# Refining an Antibody Fv Against an Enamine/Imine Deaminase

The target is an enamine/imine deaminase from Alphaproteobacteria; the sequence shown may be one domain of it. Enzymes of this family clear reactive enamine and imine intermediates.

Target sequence: MSDITRIATGQRMSQAVVHGSTIYLAGQVGTPGTSVTEQTQEILDKVDSLLEQTGSDKTRILSATIWMASMDDFADMNAVWDAWVPEGHAPARATGESALATPKHLVEVIIIAAKA

The binder is an antibody Fv, a VH domain paired with a VL domain. Residues are numbered sequentially along each chain, not by an antibody scheme.

Starting design: VH: EVQLQESGPSLVKPSQTLSLTCSVTGDSDDKDDLSWIRKFPGNKLEYMGYIIDPENIYYHPSLKSRISITRDTSKNQHYLQLSSVTTEDTATYYCANLALDYWGEGTLVTVSA VL: DIVLTQSPATLSVTPGDSVSLSCRASQSLHHLLHWYQQKSHESPRLLIKYADTLVSGIPSRFSGSGSGTDFTLSINSVETEDFGMYFCQQPPFENPTFGGGTKLEIK

Predicted starting complex, target first:
């Protein structure tokens, strides 16, 4: 079994876990009470930072799962996502509606990526 | 709009517990979620922690053994407790919303014998 | 832990000068950096969020730039009301921290 590296490990979770050439990010959330646009931008900046810390970048994302508190916010979230995703490197993405940890969390993004 | 007001003793003796209240007034979706920040003499700011709900509390690692952040939603009040204080805990203490775009006026707490 | 290093510690200028204040992060924040102003006896005031977004009501002489580890707050044509402390801050969620501050003072 290859080494497992953990980033920002707390009692319940690590923000990132690397095994072999695969990176698993914890579900990323933004600041509760801000708009879905702001939460999404904050999330994607955190994803960029965690990928960088683990030797990767957003062109190497394999899978993205997006949980929305309400699908009414789908277009606003996509506007941020579409501006962020690199042309030709869109991940396998799934988006659906789900209750999140608090009512003021509007979006959560779960990333699996390949190490560079 | 929301108003935040810190209150509590201005003088605390070493080894005692510092206890502050933040009262939240006005109409706001954010009155259940609050941050605590302090400013030391010499103008250094320290983020102390936040509460979103009893299962979602953050404490700065340097304070984790001494700090407690709680709230009473029926009174629209948040509470900060800092145990075993020393003179190094002398600071102006602020409450603020999570986005840190609304701050209370702050209250100076001096830790002195 | 993330460390935010602000430089210079003190910047002495004449009103009308244009200035730049630096904040350097110990690891990449991409755009997750805010700038605050604090004048004597006042609470901090948010100026710039997410590195470059000017907050509504803040004068346009303030601007922010940078990403990753190097960030700059710029004041074009400093006014007398601008003297005070300036702090960078990474957002409060996972490990919120403030920089050590830059004092902007009259020359």
């Amino acid at each position: 079994m290859s080494d497992i590296t953990r980033i920002a490990t707390g009692q319940r979770m690590s923000q990132a876990v690397v095994h072999g050439s695969t990176i698993y990010l914890a579900g990323q959330v933004g600041t509760p009470g801000t708009s879905v646009t702001e939460q999404t931008q904050e999330i994607l900046d955190k994803v960029d930072s965690l990928l960088e810390q683990t030797g990767s970048d957003k062109t190497r994302i394999l899978s993205a799962t997006i949980w929305m508190a309400s699908m009414d916010d789908f277009a606003d979230m996509n506007a941020v996502w579409d501006a962020w995703v690199p042309e030709g490197h869109a991940p396998a993405r799934a988006t659906g509606e789900s209750a999140l940890a608090t009512p003021k969390h509007l979006v959560e993004v779960i990333i699996i990526a390949a190490k560079a | 709009e929301v108003q935040l007001q810190e209150s509590g003793p201005s003088l605390v003796k070493p080894s005692q517990t510092l206890s502050l209240t933040c009262s939240v007034t006005g109409d706001s979706d954010d009155k259940d979620d609050l941050s605590w920040i302090r400013k030391f003499p010499g103008n250094k700011l320290e983020y102390m922690g936040y509460i979103i709900d009893p299962e979602n509390i953050y404490y700065h690692p340097s304070l984790k053994s001494r700090i407690s952040i709680t709230r009473d939603t029926s009174k629209n009040q948040h509470y900060l407790q800092l145990s075993s204080v020393t003179t190094e805990d002398t600071a102006t203490y602020y409450c603020a919303n999570l986005a840190l775009d609304y701050w209370g006026e702050g209250t100076l707490v001096t830790v002195s014998a | 832990d993330i460390v935010l290093t602000q430089s210079p510690a003190t910047l002495s200028v004449t009103p009308g000068d244009s200035v730049s204040l630096s904040c350097r992060a110990s690891q990449s924040l991409h755009h997750l950096l805010h700038w605050y102003q604090q004048k004597s006896h006042e609470s901090p005031r948010l100026l710039i969020k997410y590195a470059d977004t000017l907050v509504s009501g803040i004068p346009s002489r303030f601007s922010g730039s940078g990403s990753g580890t190097d960030f700059t707050l710029s004041i074009n044509s400093v006014e007398t009301e601008d003297f005070g402390m300036y702090f960078c801050q990474q957002p409060p969620f996972e490990n919120p921290t403030f920089g050590g501050g830059t004092k902007l003072e009259i020359k």

The site combined an acidic helical stretch, including Glu38, Glu42, Asp45, Asp48 and Glu52 with Lys46 among them, and loops around Pro32 and Thr102 to His105. In the starting model, VH mostly faced the loops, where Asp30 and Asp33 formed salt bridges with target Lys104. VL mostly faced the helices, where Lys49 paired with target Glu38.

Every structure and every verdict on binding here was computed, not measured. Each step edited the template, meaning the best design so far.

## Step 1: VL p.Pro91Ile

Pro91 sits in CDR-L3, where it only grazed target Glu42. The edit put a larger, more flexible aliphatic side chain there.

The modelled interface improved, and the edit entered the template. Ile91 now lay against Glu42. Nearby, VL Pro92 gained a backbone hydrogen bond to Lys46, VL Phe93 reached Leu50, and VH Ile52 met Lys104. The likely reason is the extra nonpolar surface of isoleucine.

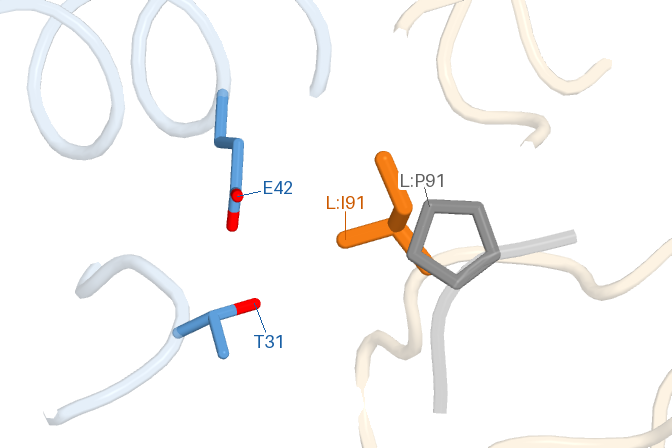
Close-up of VL p.Pro91Ile, with the old side chain in gray, the new one in orange and target residues Thr31 and Glu42 in blue. These views use one predicted model apiece and draw its polar contacts as dashes; the discussion ignores those that don't recur across predictions.

## Step 2: VL p.His30Ser

His30, in CDR-L1, lay against target Asp45, Asp48 and Glu52 and hydrogen-bonded to Glu52. Serine is smaller but still polar.

Predicted binding was essentially unchanged, so the template stayed as it was. Ser30 kept only Asp45, through contact and a hydrogen bond, while VL Ser28 picked up a hydrogen bond to Glu52. These new polar contacts may have offset the lost surface.

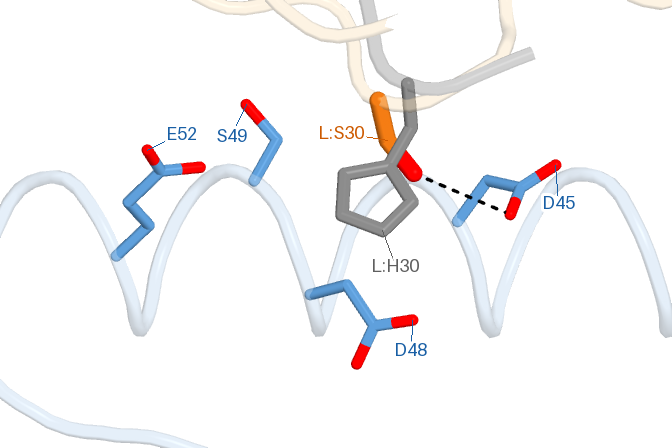
Close-up of VL p.His30Ser beside target residues Asp45, Asp48, Ser49 and Glu52.

## Step 3: VH p.Ile52Leu + VH p.Asn56Tyr + VL p.His30Ser

The serine edit returned with two in CDR-H2. There, Ile52 touched target Pro32, Thr102 and Lys104, and Asn56 touched Thr102. VL His30 had the helix contacts described in step 2.

Again the model predicted no real change in binding, and the template was kept. Leu52 lost Lys104, and Tyr56 found no lasting partner. Ser30 bonded to Asp45, as did VL His31, and VL Ser28 bonded to Glu52. Gains on the helix perhaps balanced losses at the loops.

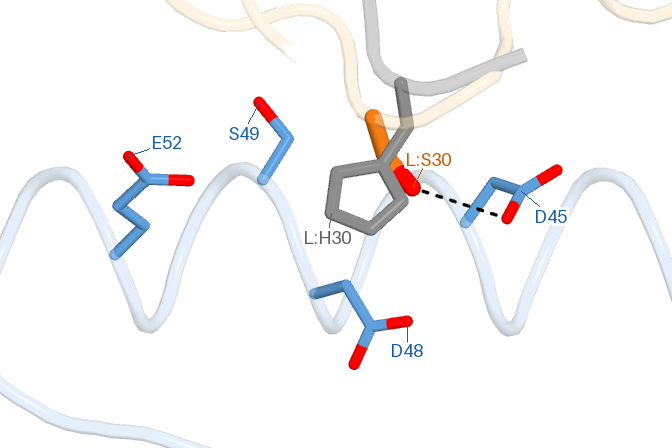
Close-up of VL p.His30Ser, one of three edits in this step, with target residues Asp45, Asp48, Ser49 and Glu52.

## Step 4: VL p.Phe93Glu

Phe93, in CDR-L3, rested against target Gln15, Lys46 and Leu50. The edit exchanged an aromatic ring for a negative charge.

The design was expected to be a weaker binder, and the edit was dropped. Glu93 kept only Gln15, and no salt bridge to Lys46 appeared. VL Ile91 also lost Glu42. A charged side chain is probably a poor substitute for a ring beside Leu50.

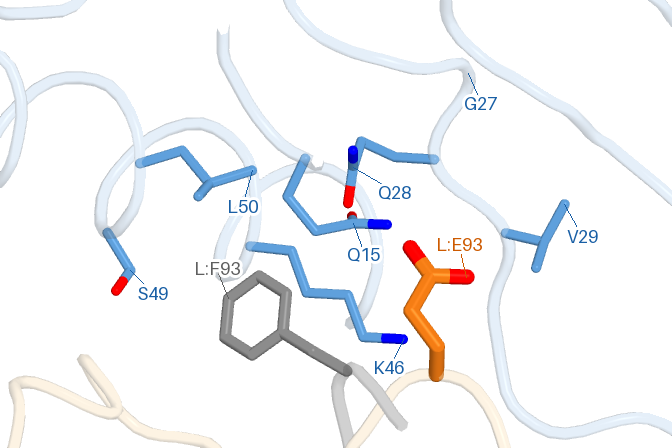
Close-up of VL p.Phe93Glu with nearby target residues including Gln15, Lys46 and Leu50.

## Step 5: VH p.Asp33Ser + VH p.Asn56Tyr + VL p.Pro92Met

In CDR-H1, Asp33 held a salt bridge with target Lys104. In CDR-H2, Asn56 touched Thr102. In CDR-L3, Pro92 gave a backbone hydrogen bond to Lys46.

Together, these edits were predicted to strengthen binding, and all three joined the template. Ser33 merely brushed Lys104. Tyr56, without a partner in step 3, now covered Ala101, Thr102 and Pro103. Met92 kept the backbone bond and added contact with Lys46 and Ser49, although VL Phe93 lost Lys46 and Leu50. The larger side chains at 56 and 92 may have outweighed the lost salt bridge, but the edits were not separated.

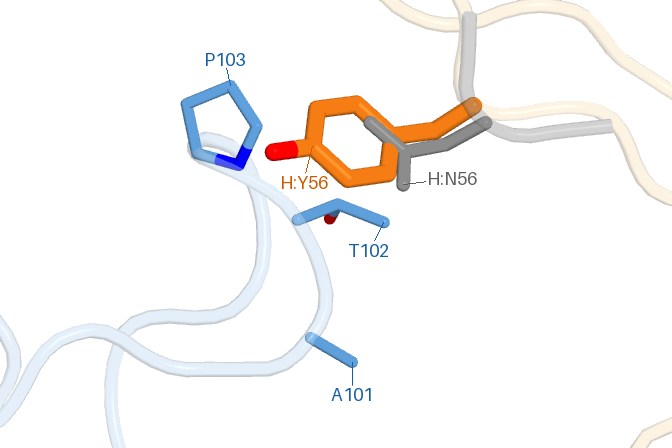
Close-up of VH p.Asn56Tyr, one of three edits in this step, with target residues Ala101, Thr102 and Pro103.

## Step 6: VH p.Asp53Thr + VH p.Leu98Val + VH p.Ala99Pro

Asp53, in CDR-H2, hardly met target Pro103. In CDR-H3, Leu98 lay against Pro32, Gly33 and Lys104, while Ala99 made slight contact with Thr31, Pro32 and Thr34.

The modelled interface improved once more, and the trio was carried forward. Thr53 touched Thr102, and Pro99 settled against Gly33 and Thr34. Val98 kept only faint contact with Thr31 and Pro32. VH Tyr56 gained contact and a hydrogen bond with His105, while VL Met92 lost its backbone bond to Lys46. The new loop contacts plausibly outweighed those lost at 98, though no single edit can claim the gain.

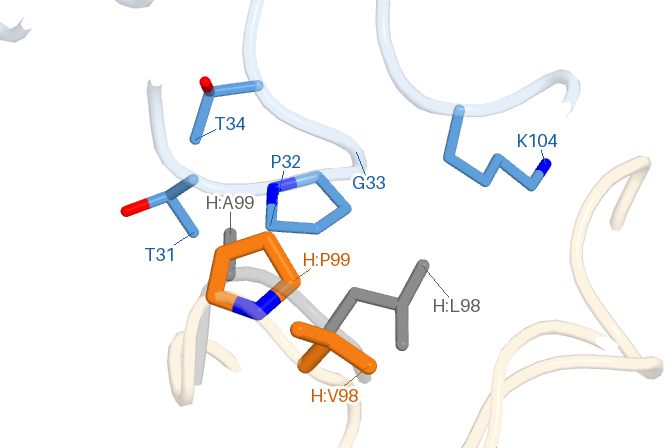
Close-up of VH p.Leu98Val and VH p.Ala99Pro with target residues Thr31, Pro32, Gly33, Thr34 and Lys104.

## Step 7: VH p.Tyr56Leu + VL p.Tyr50His + VL p.Met92Gln

VH Tyr56 covered target Ala101, Thr102 and His105 and hydrogen-bonded to His105. VL Tyr50, in CDR-L2, touched Glu38 and Glu42 and hydrogen-bonded to Glu42. VL Met92 lay against Lys46 and Ser49.

Predicted binding weakened greatly, so the template did not change. Leu56 hardly reached Thr102, and the VH Asp30 salt bridge with Lys104 vanished. His50 kept its predecessor's contacts, while Gln92 exchanged packing for a hydrogen bond to Ser49. Leucine has neither the ring nor the hydroxyl of tyrosine, a plausible part of the loss.

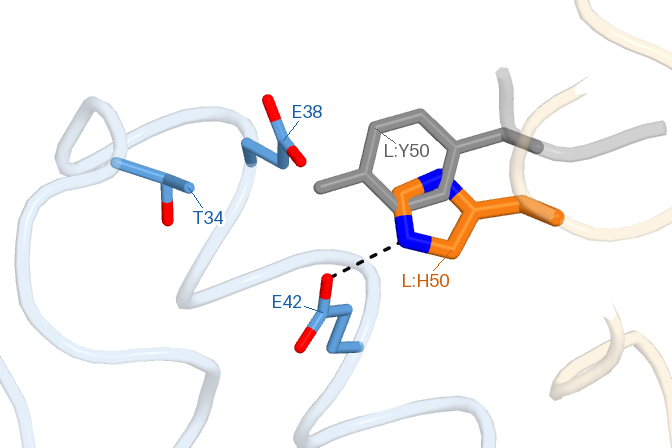
Close-up of VL p.Tyr50His, one of three edits in this step, with target residues Thr34, Glu38 and Glu42.

## Step 8: VL p.His31Arg

His31, in CDR-L1, made only marginal contact with target Asp45. Arginine brought a full positive charge toward an acidic neighbor.

The result was expected to be a weaker binder, and the edit was not kept. Arg31 touched Asp45 no more than histidine had. Elsewhere, VH Tyr56 lost its hydrogen bond to His105 and VH Pro99 its contact with Gly33. The local contacts do not explain the decline.

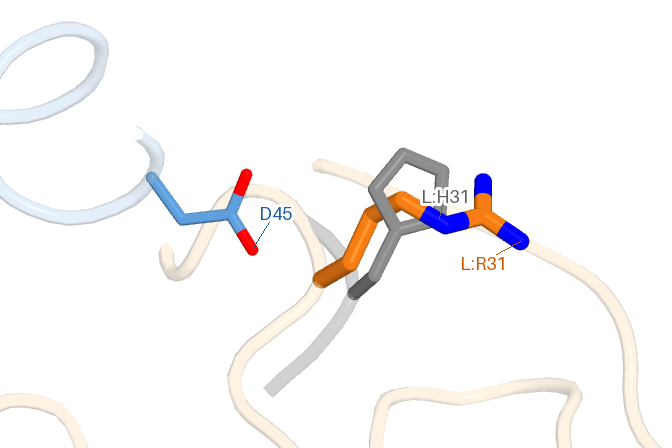
Close-up of VL p.His31Arg beside target residue Asp45.

## Step 9: VH p.Asp30Asn + VL p.His30Gln + VL p.Tyr50Trp

VH Asp30 formed a salt bridge with target Lys104. VL His30 touched Asp45, Asp48 and Ser49 and hydrogen-bonded to Glu52. VL Tyr50 engaged Glu38 and Glu42.

The model predicted a large loss of binding, and the template stood. VH Asn30 had no lasting contact, whereas VL Gln30 reproduced every histidine contact. Trp50 kept Glu42 but lost Glu38 and the hydrogen bond. Neutral asparagine cannot form a salt bridge, which probably contributed.

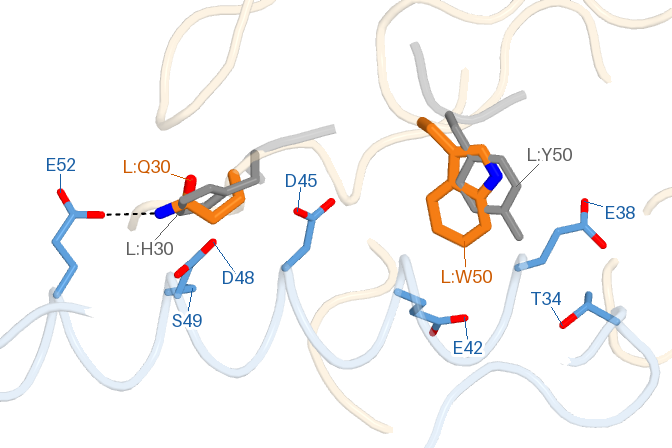
Close-up of VL p.His30Gln and VL p.Tyr50Trp with target residues including Glu38, Glu42, Asp45 and Glu52.

## Step 10: VL p.Leu32Phe + VL p.Tyr50Phe + VL p.Met92Val

Leu32, in CDR-L1, lay against target Glu42, Asp45 and Lys46. Tyr50 engaged Glu38 and Glu42, and Met92 covered Lys46 and Ser49.

This combination was predicted to weaken binding severely and was set aside. The model could not place the altered binder reliably, so there are no trustworthy new contacts from which to draw a reason.

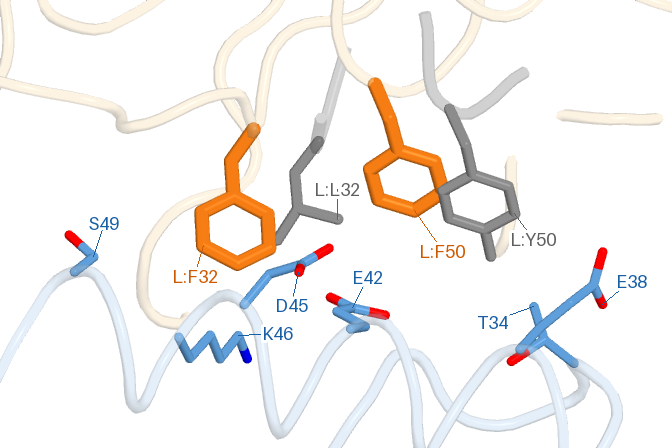
Close-up of VL p.Leu32Phe and VL p.Tyr50Phe with target residues including Glu38, Glu42, Asp45 and Lys46.

## Step 11: VH p.Tyr56Arg + VL p.Ser28Asp + VL p.Phe93Gln

VH Tyr56 covered target Ala101, Thr102 and His105. VL Ser28 hardly met Ser49, and VL Phe93 only skimmed Ser49 and Gln53.

The modelled interface deteriorated sharply, leaving the template as before. Arg56 hydrogen-bonded to the backbone of Ala101 and touched Thr102, but lost His105. Gln93 had no lasting contact. Asp28 placed a negative charge near Glu52, and that repulsion may have contributed.

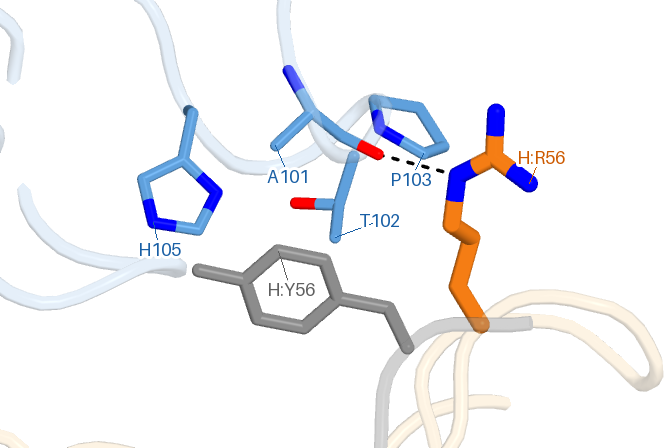
Close-up of VH p.Tyr56Arg, one of three edits in this step, with target residues Ala101, Thr102, Pro103 and His105.

## Step 12: VH p.Asp30Asn + VH p.Tyr56Val + VL p.Tyr50Phe

These edits again addressed VH Asp30, paired with target Lys104; VH Tyr56, on Ala101, Thr102 and His105; and VL Tyr50, on Glu38 and Glu42.

A much weaker binder was expected, and none of the edits was retained. Asn30 lost its partner, Val56 kept only Thr102, and Phe50 kept only contact with Glu42. Lost charge, lost aromatic surface and a missing hydroxyl could each have contributed.

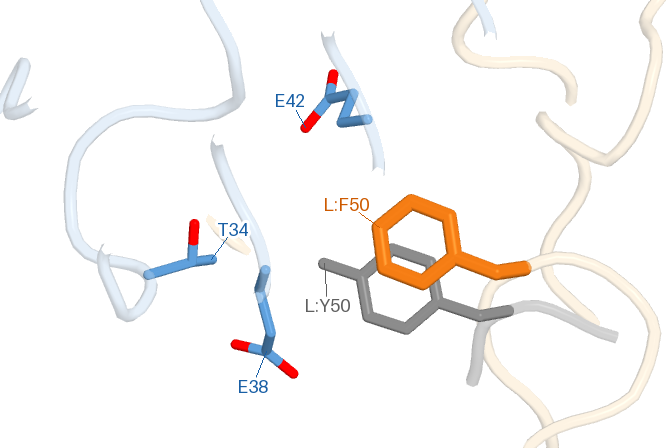
Close-up of VL p.Tyr50Phe, one of three edits in this step, with target residues Thr34, Glu38 and Glu42.

## Step 13: VH p.Tyr58Val

Tyr58 lies in CDR-H2 but had no lasting contact with the target. Valine removed its ring and hydroxyl.

Predicted binding held level, and the template was retained. Val58 was equally detached, which fits the flat result, although VH Tyr56 lost its hydrogen bond to His105.

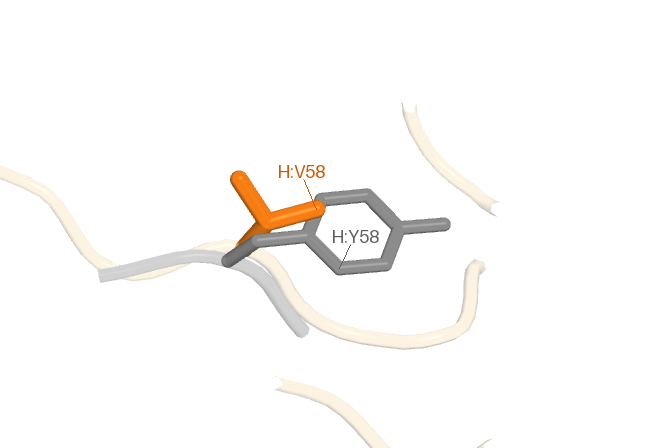
Close-up of VH p.Tyr58Val, with no target residue near enough to be drawn.

## Step 14: VH p.Tyr56Arg + VL p.Leu32Met + VL p.Tyr50His

VH Tyr56 covered target Ala101, Thr102 and His105. VL Leu32 lay on Glu42, Asp45 and Lys46, and VL Tyr50 engaged Glu38 and Glu42.

The trio was predicted to weaken binding and was left out. Met32 and His50 preserved the contacts of the residues they replaced, but Arg56 had none that lasted, and VH Asp30 lost its salt bridge with Lys104. The losses at the loops are the likelier explanation.

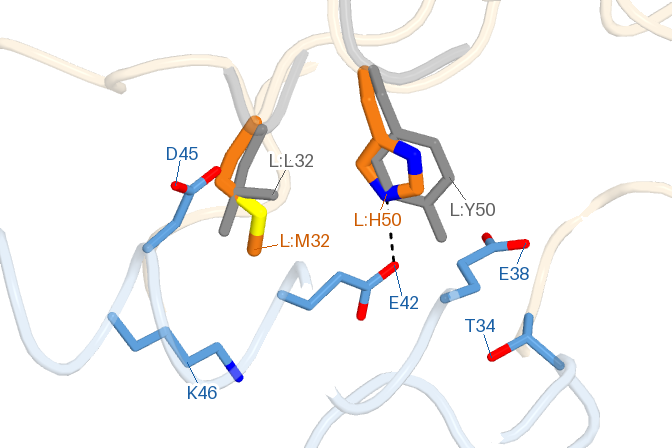
Close-up of VL p.Leu32Met and VL p.Tyr50His with target residues Thr34, Glu38, Glu42, Asp45 and Lys46.

## Step 15: VH p.Ile52Phe

Ile52 touched target Pro32, Thr102 and Lys104. Phenylalanine offered a bulkier, aromatic side chain.

The modelled interface deteriorated, and isoleucine stayed. Phe52 kept Pro32 and Thr102 but lost Lys104, and VH Thr53 lost Thr102. The added bulk may have suited this spot poorly.

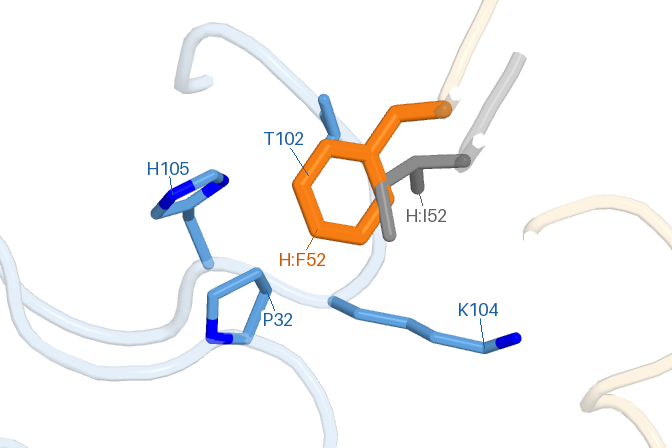
Close-up of VH p.Ile52Phe with target residues Pro32, Thr102, Lys104 and His105.

## Step 16: VL p.Phe93Leu

In this template, Phe93 made only light contact with target Ser49 and Gln53. Leucine kept the position nonpolar but removed the ring.

No meaningful change in binding was predicted, and the template remained in place. Leu93 had no lasting contact, and VH Tyr56 lost its hydrogen bond to His105. With so little contact at the start, position 93 perhaps had little to lose.

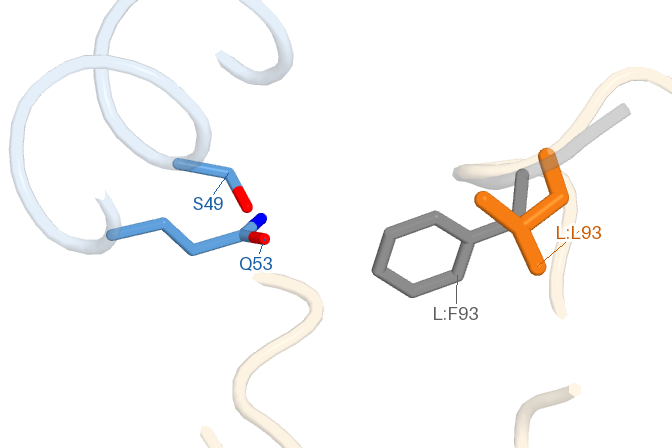
Close-up of VL p.Phe93Leu with target residues Ser49 and Gln53.

## The final design

The best design was the template completed in step 6. It carries seven edits and is predicted to be a far stronger binder than the starting design.

Final design: VH: EVQLQESGPSLVKPSQTLSLTCSVTGDSDDKDSLSWIRKFPGNKLEYMGYIITPEYIYYHPSLKSRISITRDTSKNQHYLQLSSVTTEDTATYYCANVPLDYWGEGTLVTVSA VL: DIVLTQSPATLSVTPGDSVSLSCRASQSLHHLLHWYQQKSHESPRLLIKYADTLVSGIPSRFSGSGSGTDFTLSINSVETEDFGMYFCQQIMFENPTFGGGTKLEIK

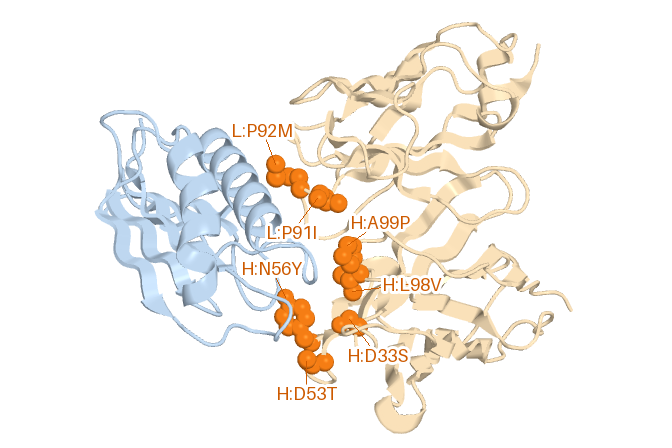
The whole final complex, with the target in pale blue, the binder in pale orange and the side chains that differ from the start as orange spheres.

## What this target wants from a binder

On the loops, the predictions favor tyrosine at VH 56, spread over Ala101, Thr102 and His105. Leucine, valine and arginine there all appeared in weaker combinations, though never alone. They also favor an acidic residue at VH 30 for Lys104; asparagine lost that salt bridge both times, always alongside other edits. VH 52 suits a medium-sized aliphatic side chain: phenylalanine alone was predicted to be worse, while leucine was tolerated within a combination. Threonine at VH 53 and proline at VH 99 add loop contacts, but their separate value is unknown.

On the helices, isoleucine at VL 91 has the clearest support, since it was tested alone. Methionine at VL 92 and leucine at VL 32 supply nonpolar contact, and tyrosine at VL 50 reaches Glu38 and Glu42, but their replacements were tested only in groups. VL 30 accepts a small polar residue, and VL Lys49, never varied, pairs with Glu38.

The predictions advise against a negative charge at VL 93 and, more tentatively, at VL 28 near Glu52. They also disfavor arginine at VL 31, even though Asp45 is close: opposite charge alone does not guarantee a useful contact.